# Mutating a nanobody against a PqqD family protein

The target is a PqqD family protein from Paracoccaceae: MMRAIVTCEFRGGIMQASIDRNAIYRASVSAIESRLGDETVLLHVVSGTYFGLDLVGSLIWSRMKIGETLGDVCVSVRDHFPSAPPGLETDVAAFMEQLIAQDLIEEIT

The starting nanobody, numbered sequentially along the chain: QVQLVESGGGLVQAGGSLRLSCAASGFTYSIDLSAWYRQAPGKEREWVAAIDGSTGDTKYADSVKGRFTISRDNAKNTVYLQMNSLKPEDTAVYYCYVRRFMKYWGQGTQVTVSA

The predicted pose of the binder on its target:
Amino acid sequence: MMRAIVTCEFRGGIMQASIDRNAIYRASVSAIESRLGDETVLLHVVSGTYFGLDLVGSLIWSRMKIGETLGDVCVSVRDHFPSAPPGLETDVAAFMEQLIAQDLIEEIT
Amino acid sequence: QVQLVESGGGLVQAGGSLRLSCAASGFTYSIDLSAWYRQAPGKEREWVAAIDGSTGDTKYADSVKGRFTISRDNAKNTVYLQMNSLKPEDTAVYYCYVRRFMKYWGQGTQVTVSA
Repeated sequence: MMRAIVTCEFRGGIMQASIDRNAIYRASVSAIESRLGDETVLLHVVSGTYFGLDLVGSLIWSRMKIGETLGDVCVSVRDHFPSAPPGLETDVAAFMEQLIAQDLIEEIT
Repeated sequence: QVQLVESGGGLVQAGGSLRLSCAASGFTYSIDLSAWYRQAPGKEREWVAAIDGSTGDTKYADSVKGRFTISRDNAKNTVYLQMNSLKPEDTAVYYCYVRRFMKYWGQGTQVTVSA
């Protein structure tokens, strides 16, 4: 299985996970989704933390949780937001890493 | 971990000036929008000023136009609010706001303008 190109080097015995371009994700069982207009608000029920997503982040979330890959998500973003700046895939991958770190999504393996 | 830390608040006499700073750390991607909001006692939080992360375009609430200036230092990943000609009505907790995919808020910094 190929891993995403956005990775941290293995340094001093510290290992960091990277986003797999082909991995499929789902919403964490700890995440509750609600809508505020066209934007998504997530509640992590264990920590009690609210996460507000903007319009683009809400689109990304909606696609990831139903099994779209990083590549498919990036196509969707460009289709909906044609002015997306260069480096979109790297930024989306970093955002997905944050969602994982906050226990809002998890990989299906 | 993303963190926003506001500083520069305090007590100042009417007509005085303050400069607020909001240092952003832990971001692994670019910021779309940076803004300042404020909340006076007993009032709803209100927008004050915003700066676009890509164009640098600025916008201001009518109540602060000509007195406040928002700016950004990309090298320091810090947004500023220069507040001049301060009035007692400007007394509030000032909150830094940034967004890119997620929306992030600072803890707030108190500004008190005495008559």

All structures and binding outcomes here are computed predictions, and none has been measured.

## Step 1: R100F+Y104R

What happens when the binder's CDR3 takes R100F+Y104R?

Predicted binding is greatly reduced, so the starting design remains the baseline. Binder R100 forms a salt bridge with target D91, and Y104 hydrogen-bonds to target Q98. Phenylalanine cannot pair with a charge, which may explain the loss, but the variant has no reliable pose and either mutation could be responsible.

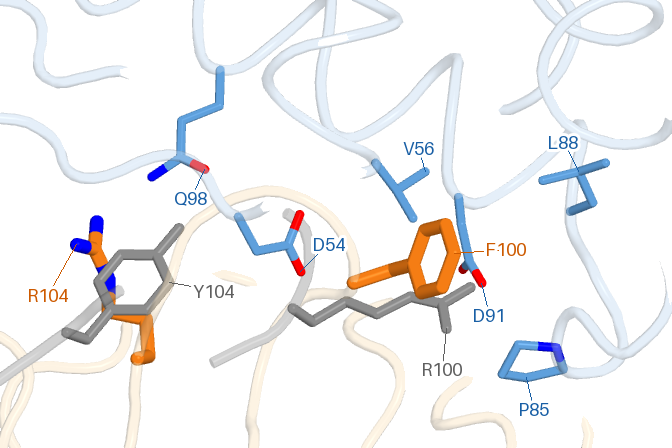
R100F+Y104R near target D54, D91 and Q98, with old side chains in gray, new ones in orange and target residues in blue. Only one of the repeated predictions is pictured each time, with dashes for its possible hydrogen bonds; the text counts only contacts that most of the models share.

## Step 2: Y29R+Y104M

How does the binder fare with Y29R in CDR1 and Y104M in CDR3?

The predicted effect is negative, and the baseline stays. Binder Y29 lies against target D91, A94, F95 and Q98 and hydrogen-bonds to Q98. In a shifted pose, R29 gains a salt bridge with D91 but gives up the rest, while M104 only grazes Q98. The new charge pair apparently cannot repay what the tyrosines supply.

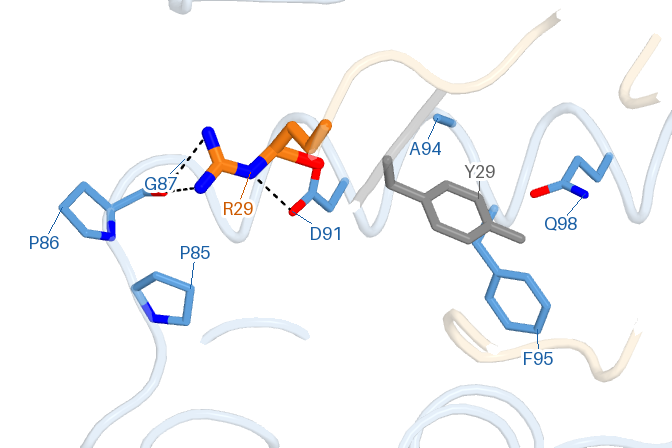
Y29R beside target D91, A94, F95 and Q98.

## Step 3: S30G+R100E

What follows from pairing S30G in CDR1 with R100E in CDR3?

The predicted effect is strongly negative, and the pair is dropped. Binder S30 makes only glancing contact with target D91, whereas R100 is its salt-bridge partner. No dependable pose emerges, but glutamate would face a like charge there, making repulsion a plausible cause.

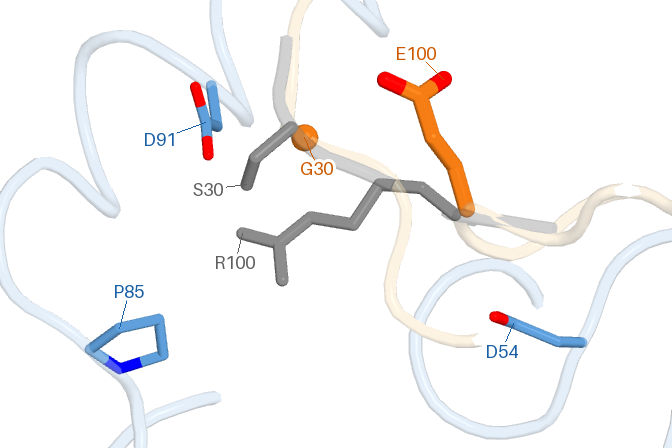
S30G+R100E overlaid on the baseline pose, near target D54, P85 and D91.

## Step 4: R100F+F101T

How do the neighboring CDR3 mutations R100F+F101T affect the design?

Predicted binding falls sharply, leaving the baseline in place. Binder F101 nestles among the target's helical residues V56, G57, I60, D91, V92 and F95, while its backbone hydrogen-bonds to target D54. Threonine is probably too small for this largely nonpolar pocket, and R100F also removes the charge facing D91. The variant cannot be placed with confidence.

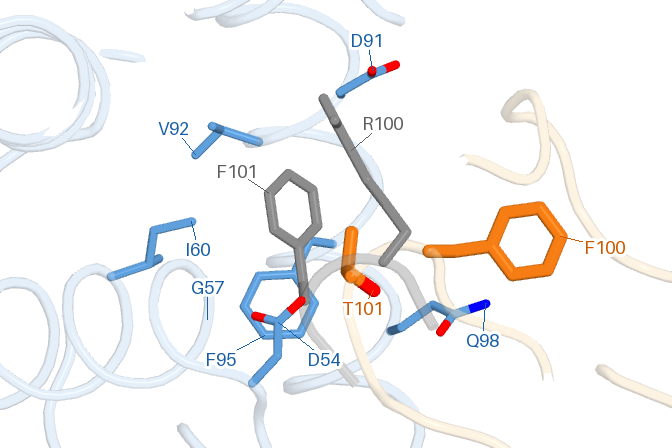
R100F+F101T overlaid on the baseline pose, near target I60, D91, V92 and F95.

## Step 5: R99Y+M102N+K103L

What does R99Y+M102N+K103L, all within CDR3, do?

It greatly reduces predicted binding and is not kept. Binder R99 only brushes target D54, but M102 rests on the hydrophobic target residues F51, L53, F95 and L99. K103 forms a salt bridge with target E39 and pairs its backbone with target G52. Polar asparagine and nonpolar leucine each seem mismatched to these surroundings, though there is no trustworthy pose to inspect.

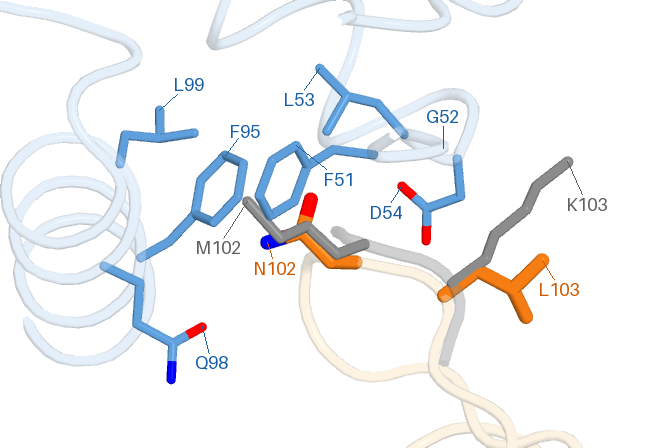
M102N and K103L overlaid on the baseline pose, near target F51, G52, L53 and F95.

## Step 6: Y29F+K103E

What is the result of Y29F in CDR1 with K103E in CDR3?

The predicted effect is strongly negative, so the baseline holds. Y29F removes the hydroxyl from a residue that hydrogen-bonds to target Q98, and K103E puts an acid near target E39 and D54. Charge repulsion is a reasonable suspect, but the pose is uncertain and the mutations are not separated.

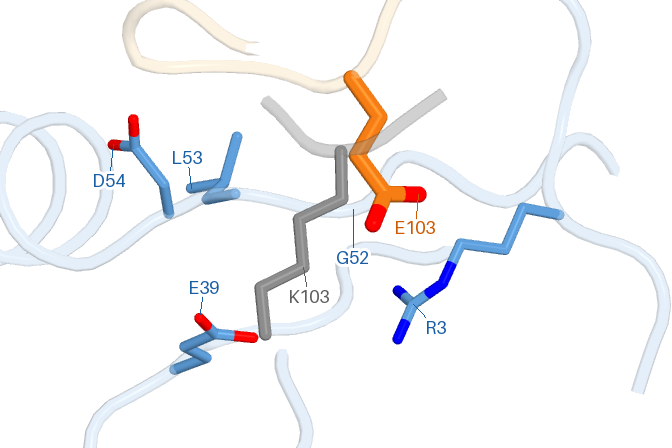
K103E beside target E39, G52, L53 and D54.

## Step 7: Y29G+F101W

Where does Y29G in CDR1 plus F101W in CDR3 leave the design?

Predicted binding is essentially unchanged, and the baseline is retained. Binder G29 gives up the tyrosine's packing and hydrogen bond, just skimming target D91. W101 keeps the phenylalanine's contacts and also reaches target L88. The pose shifts, with binder R99 gaining a salt bridge to target D54 and K103 leaving target L53. Gains in CDR3 may offset losses in CDR1, and the pocket appears to accept a larger ring.

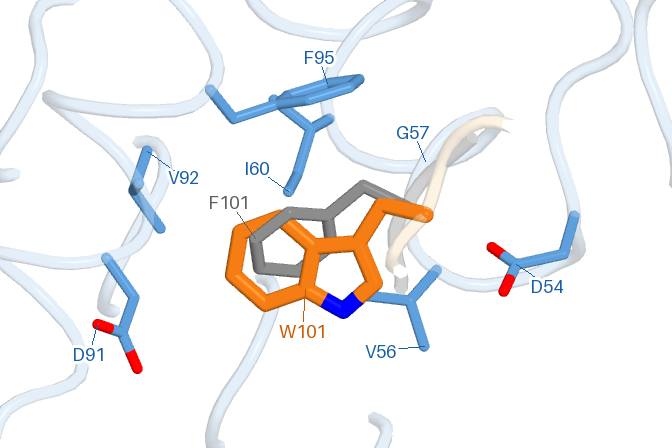
F101W among target V56, I60, V92 and F95.

## Step 8: R100M+K103L

How does CDR3 respond to R100M+K103L?

Predicted binding is greatly reduced, and neither mutation carries forward. Methionine and leucine retain some of the original side chains' bulk, but cannot reproduce their salt bridges with target D91 and E39. No credible pose is found, which suggests that nonpolar bulk is a poor substitute beside these acids.

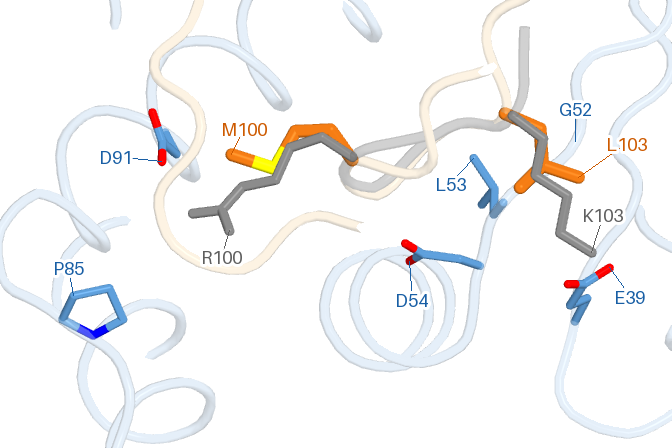
R100M+K103L near target E39, D54 and D91.

## Step 9: Y29F+R100Y+F101Y

What comes of Y29F in CDR1 together with R100Y+F101Y in CDR3?

The predicted effect is strongly negative, and the starting design is still the baseline. The binder loses a hydroxyl near target Q98 and the charge facing target D91, while gaining a hydroxyl in the nonpolar pocket. Any of these could contribute, and the pose is too uncertain to say which.

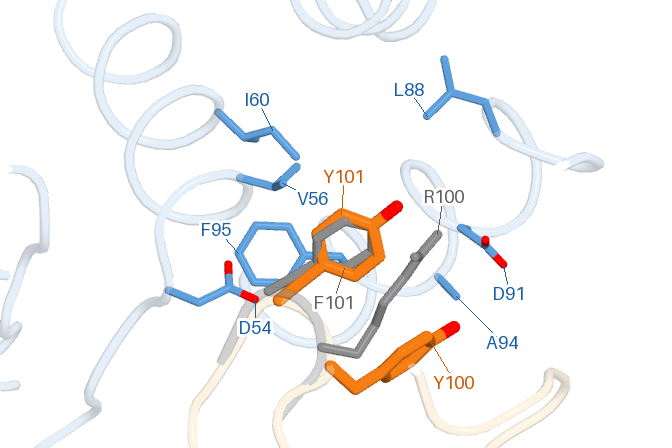
R100Y and F101Y near target V56, I60, D91 and F95.

## Step 10: T28Y+S30P+R100K

How does the design fare with T28Y+S30P in CDR1 and R100K in CDR3?

Predicted binding is improved, and this variant becomes the baseline. Binder T28 only skims the target helix, whereas Y28 lies against A94, E97 and Q98, with a backbone hydrogen bond to Q98. K100 keeps the salt bridge with target D91 and adds packing. P30, like serine, hardly touches D91, though it may stiffen the loop.

The pose also shifts: binder R99 gains a salt bridge with target D54, and binder D32 no longer sits close to that like charge. Broader helix coverage and better charge pairing probably both help, but no single mutation can be credited.

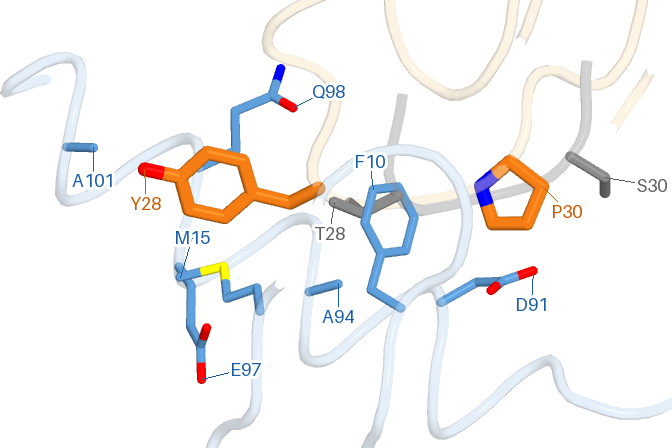
T28Y and S30P near target D91, A94, E97 and Q98.

## Step 11: Y28N+P30R

What happens when CDR1 takes Y28N+P30R?

The predicted effect is negative, so the step 10 baseline stands. Binder N28 merely brushes target A94, E97 and Q98, where tyrosine packs closely. R30 grazes target P85, P86 and D91 without forming a salt bridge, and binder D32 again approaches target D54. The result is consistent with a broad ring being useful at position 28.

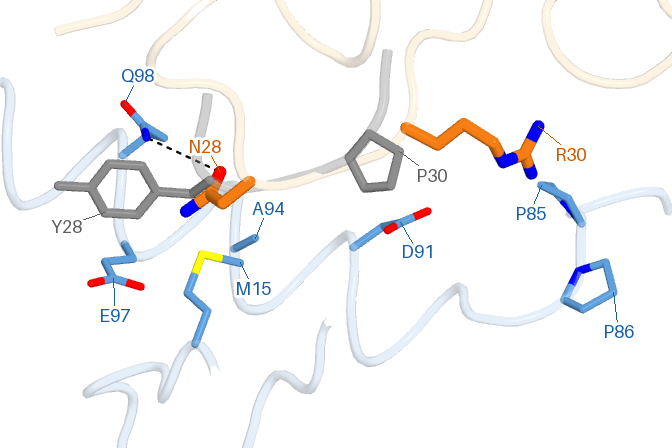
Y28N+P30R near target P85, D91, A94, E97 and Q98.

## Step 12: Y29F+K103R

What does Y29F in CDR1 do alongside K103R in CDR3?

Predicted binding drops steeply, and the pair is set aside. The binder keeps a ring for target A94 and F95 and a positive charge for target E39, yet yields no reliable pose. The missing hydroxyl or arginine's bulkier tip may matter, but the contacts do not explain so large a loss.

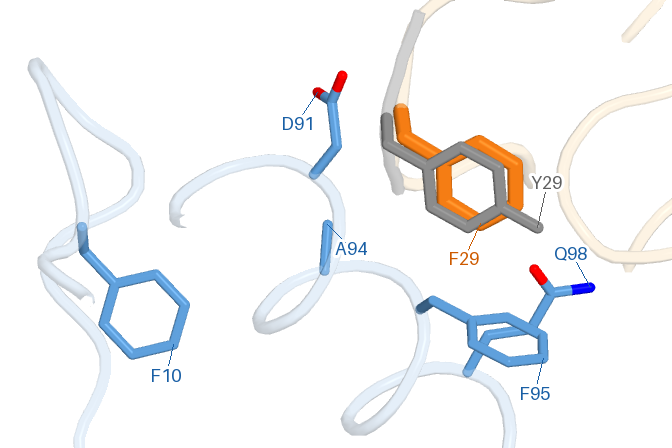
Y29F beside target D91, A94, F95 and Q98.

## Step 13: D52E+K103H

How does D52E in CDR2 combine with K103H in CDR3?

The predicted effect is positive, making this the new baseline. Binder position 52 has no lasting target contact with either acid. H103 replaces lysine's salt bridge to target E39 with a hydrogen bond, keeps the backbone pairing with target G52, and packs on G52 as well as D54. A compact polar ring may suit this strand edge, although an indirect contribution from D52E cannot be excluded.

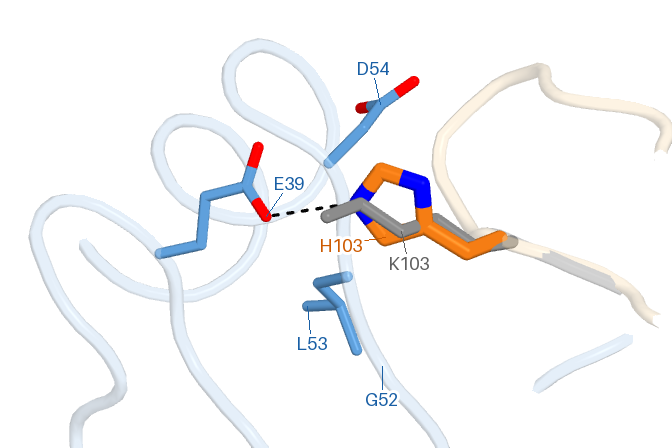
K103H beside target E39, G52, L53 and D54.

## Step 14: P30F+Y104D

What is the effect of P30F in CDR1 with Y104D in CDR3?

Predicted binding is greatly reduced, and the baseline does not change. Binder P30 now rests against target C8 and D91, where phenylalanine might crowd the interface or loosen the loop. Aspartate may be too short to preserve Y104's hydrogen bond with target Q98. Without a dependable pose, both explanations are tentative.

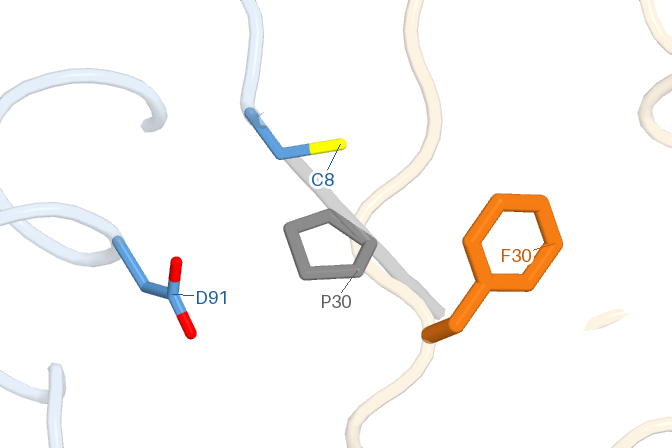
P30F overlaid on the baseline pose, near target C8 and D91.

## Step 15: K100R+F101Y

What follows from K100R+F101Y in CDR3?

The predicted effect is negative, and both mutations are discarded. Binder R100 keeps the salt bridge with target D91 but loses lysine's packing. Y101 retains the backbone bonds to target D54 and most pocket contacts, but no longer packs on target V92. The pocket may disfavor a hydroxyl, though the return to arginine could share the cost.

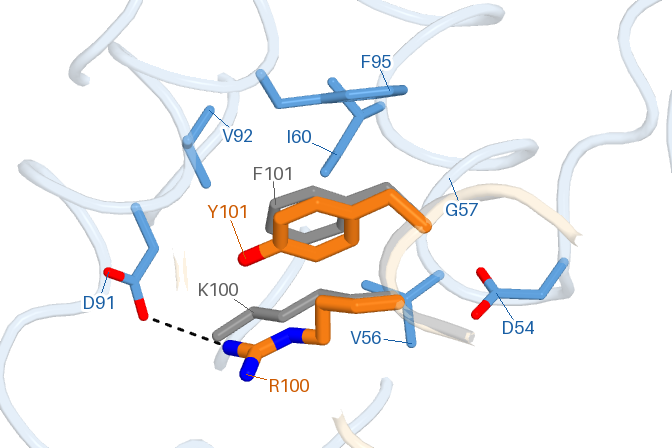
K100R+F101Y near target V56, I60, D91, V92 and F95.

## Step 16: P30A+F101N

How does the binder take P30A in CDR1 and F101N in CDR3?

Predicted binding falls a long way, so the step 13 baseline remains. Alanine removes proline's backbone constraint beside target C8 and D91. Asparagine offers a small polar group where phenylalanine packs against target V56, I60, V92 and F95. The pose is unresolved, but a poorly filled pocket is a likely factor.

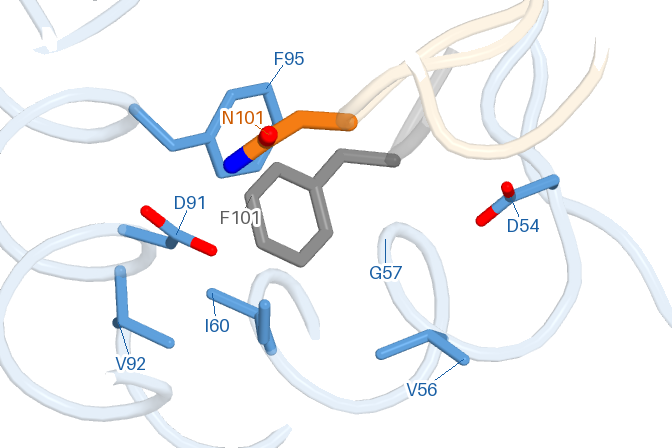
F101N overlaid on the baseline pose, among target V56, I60, V92 and F95.

## Step 17: Y28D+F101R+M102R

What results from Y28D in CDR1 and F101R+M102R in CDR3?

The predicted effect is strongly negative, and none is retained. In the baseline, binder Y28 packs on target V6, A94, E97 and Q98 and pairs its backbone with target C8. Aspartate would face the like charge of E97, while the arginines would bring charge into the hydrophobic sites of binder F101 and M102. These mismatches may explain why no convincing pose appears.

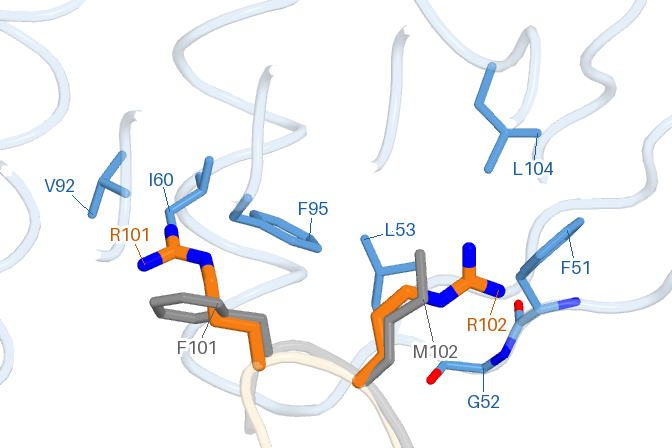
F101R and M102R overlaid on the baseline pose, near target F51, L53, I60 and F95.

## Step 18: G53N+S54D

How do the CDR2 mutations G53N+S54D affect the design?

Predicted binding is improved, and the pair joins the baseline. Neither original residue has a steady target contact. Afterward, binder N53 still has none, and binder D54 only brushes target P85. Binder Y29 even loses its hydrogen bond with target Q98. The contacts do not explain the gain, which might instead come from a change in loop shape.

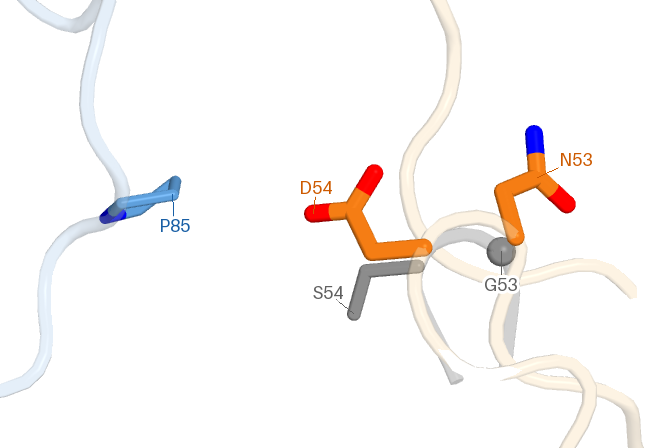
G53N+S54D near target P85.

## Step 19: F27Y+F101L

What happens with F27Y in CDR1 and F101L in CDR3?

Predicted binding is greatly reduced, and the baseline is kept. Binder F27 has only slight contact with target Q98, whereas F101 packs on target V56, I60, D91, V92 and F95. Leucine is hydrophobic but smaller and not flat, so it may fill the pocket poorly. There is no reliable pose, and F27Y could also contribute.

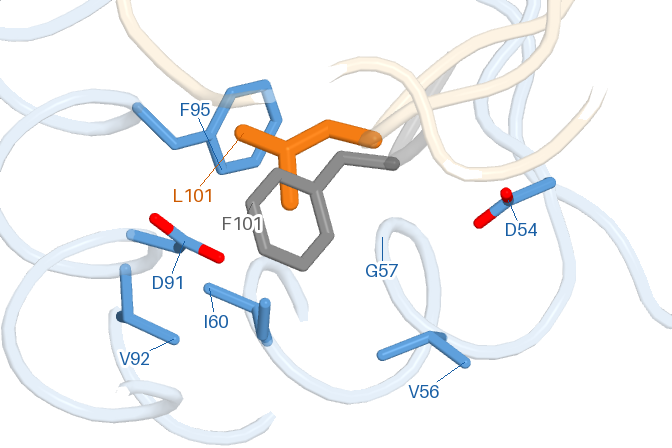
F101L overlaid on the baseline pose, among target V56, I60, V92 and F95.

## What the target wants from a binder

The best design overall comes from step 18 and carries T28Y+S30P+D52E+G53N+S54D+R100K+K103H. Its predicted binding is greatly improved over the start, and its interface is modelled with confidence.

Its sequence is: QVQLVESGGGLVQAGGSLRLSCAASGFYYPIDLSAWYRQAPGKEREWVAAIENDTGDTKYADSVKGRFTISRDNAKNTVYLQMNSLKPEDTAVYYCYVRKFMHYWGQGTQVTVSA

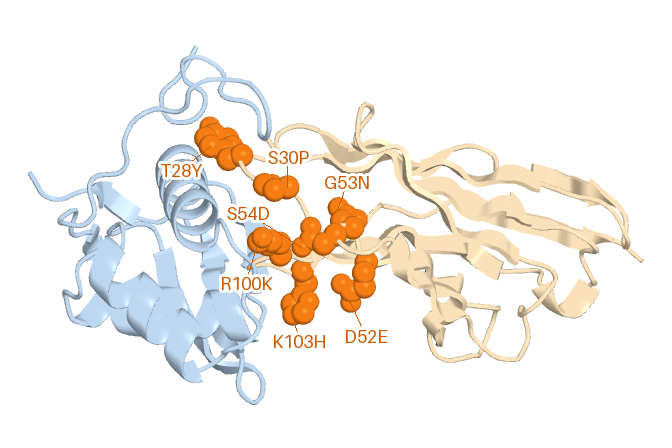
The whole final complex, with the target in pale blue, the binder in pale orange and side chains that differ from the start as orange spheres.

Because every step combines mutations, preferences at single positions are inferences. The predictions favor a hydrophobic core in CDR3. Binder position 101 suits a large aromatic side chain, phenylalanine or possibly tryptophan, against target V56, I60, V92 and F95, with its backbone bonded to target D54. Binder M102 covers target F51, L53 and F95.

Around that core, the predictions favor polar partners for the target's acids. Binder position 100 suits a positive charge facing target D91, with lysine in the best design, and R99 lies against target D54. Position 103 suits histidine or lysine, which reach target E39 while pairing their backbone with target G52.

Along the target helix from D91 to Q98, the favored binder residues are Y28 and Y29 for broad packing, P30 beside D91, and Y104 for a hydrogen bond to Q98. The CDR2 mutations accompany predicted gains without a clear contact-based reason.

The predictions argue against small or charged residues at binder positions 101 and 102, and against acidic or nonpolar ones at 100 and 103. Even the mild-looking Y29F, F101Y, F101L and K103R call for caution, since each appears only in variants with reduced predicted binding.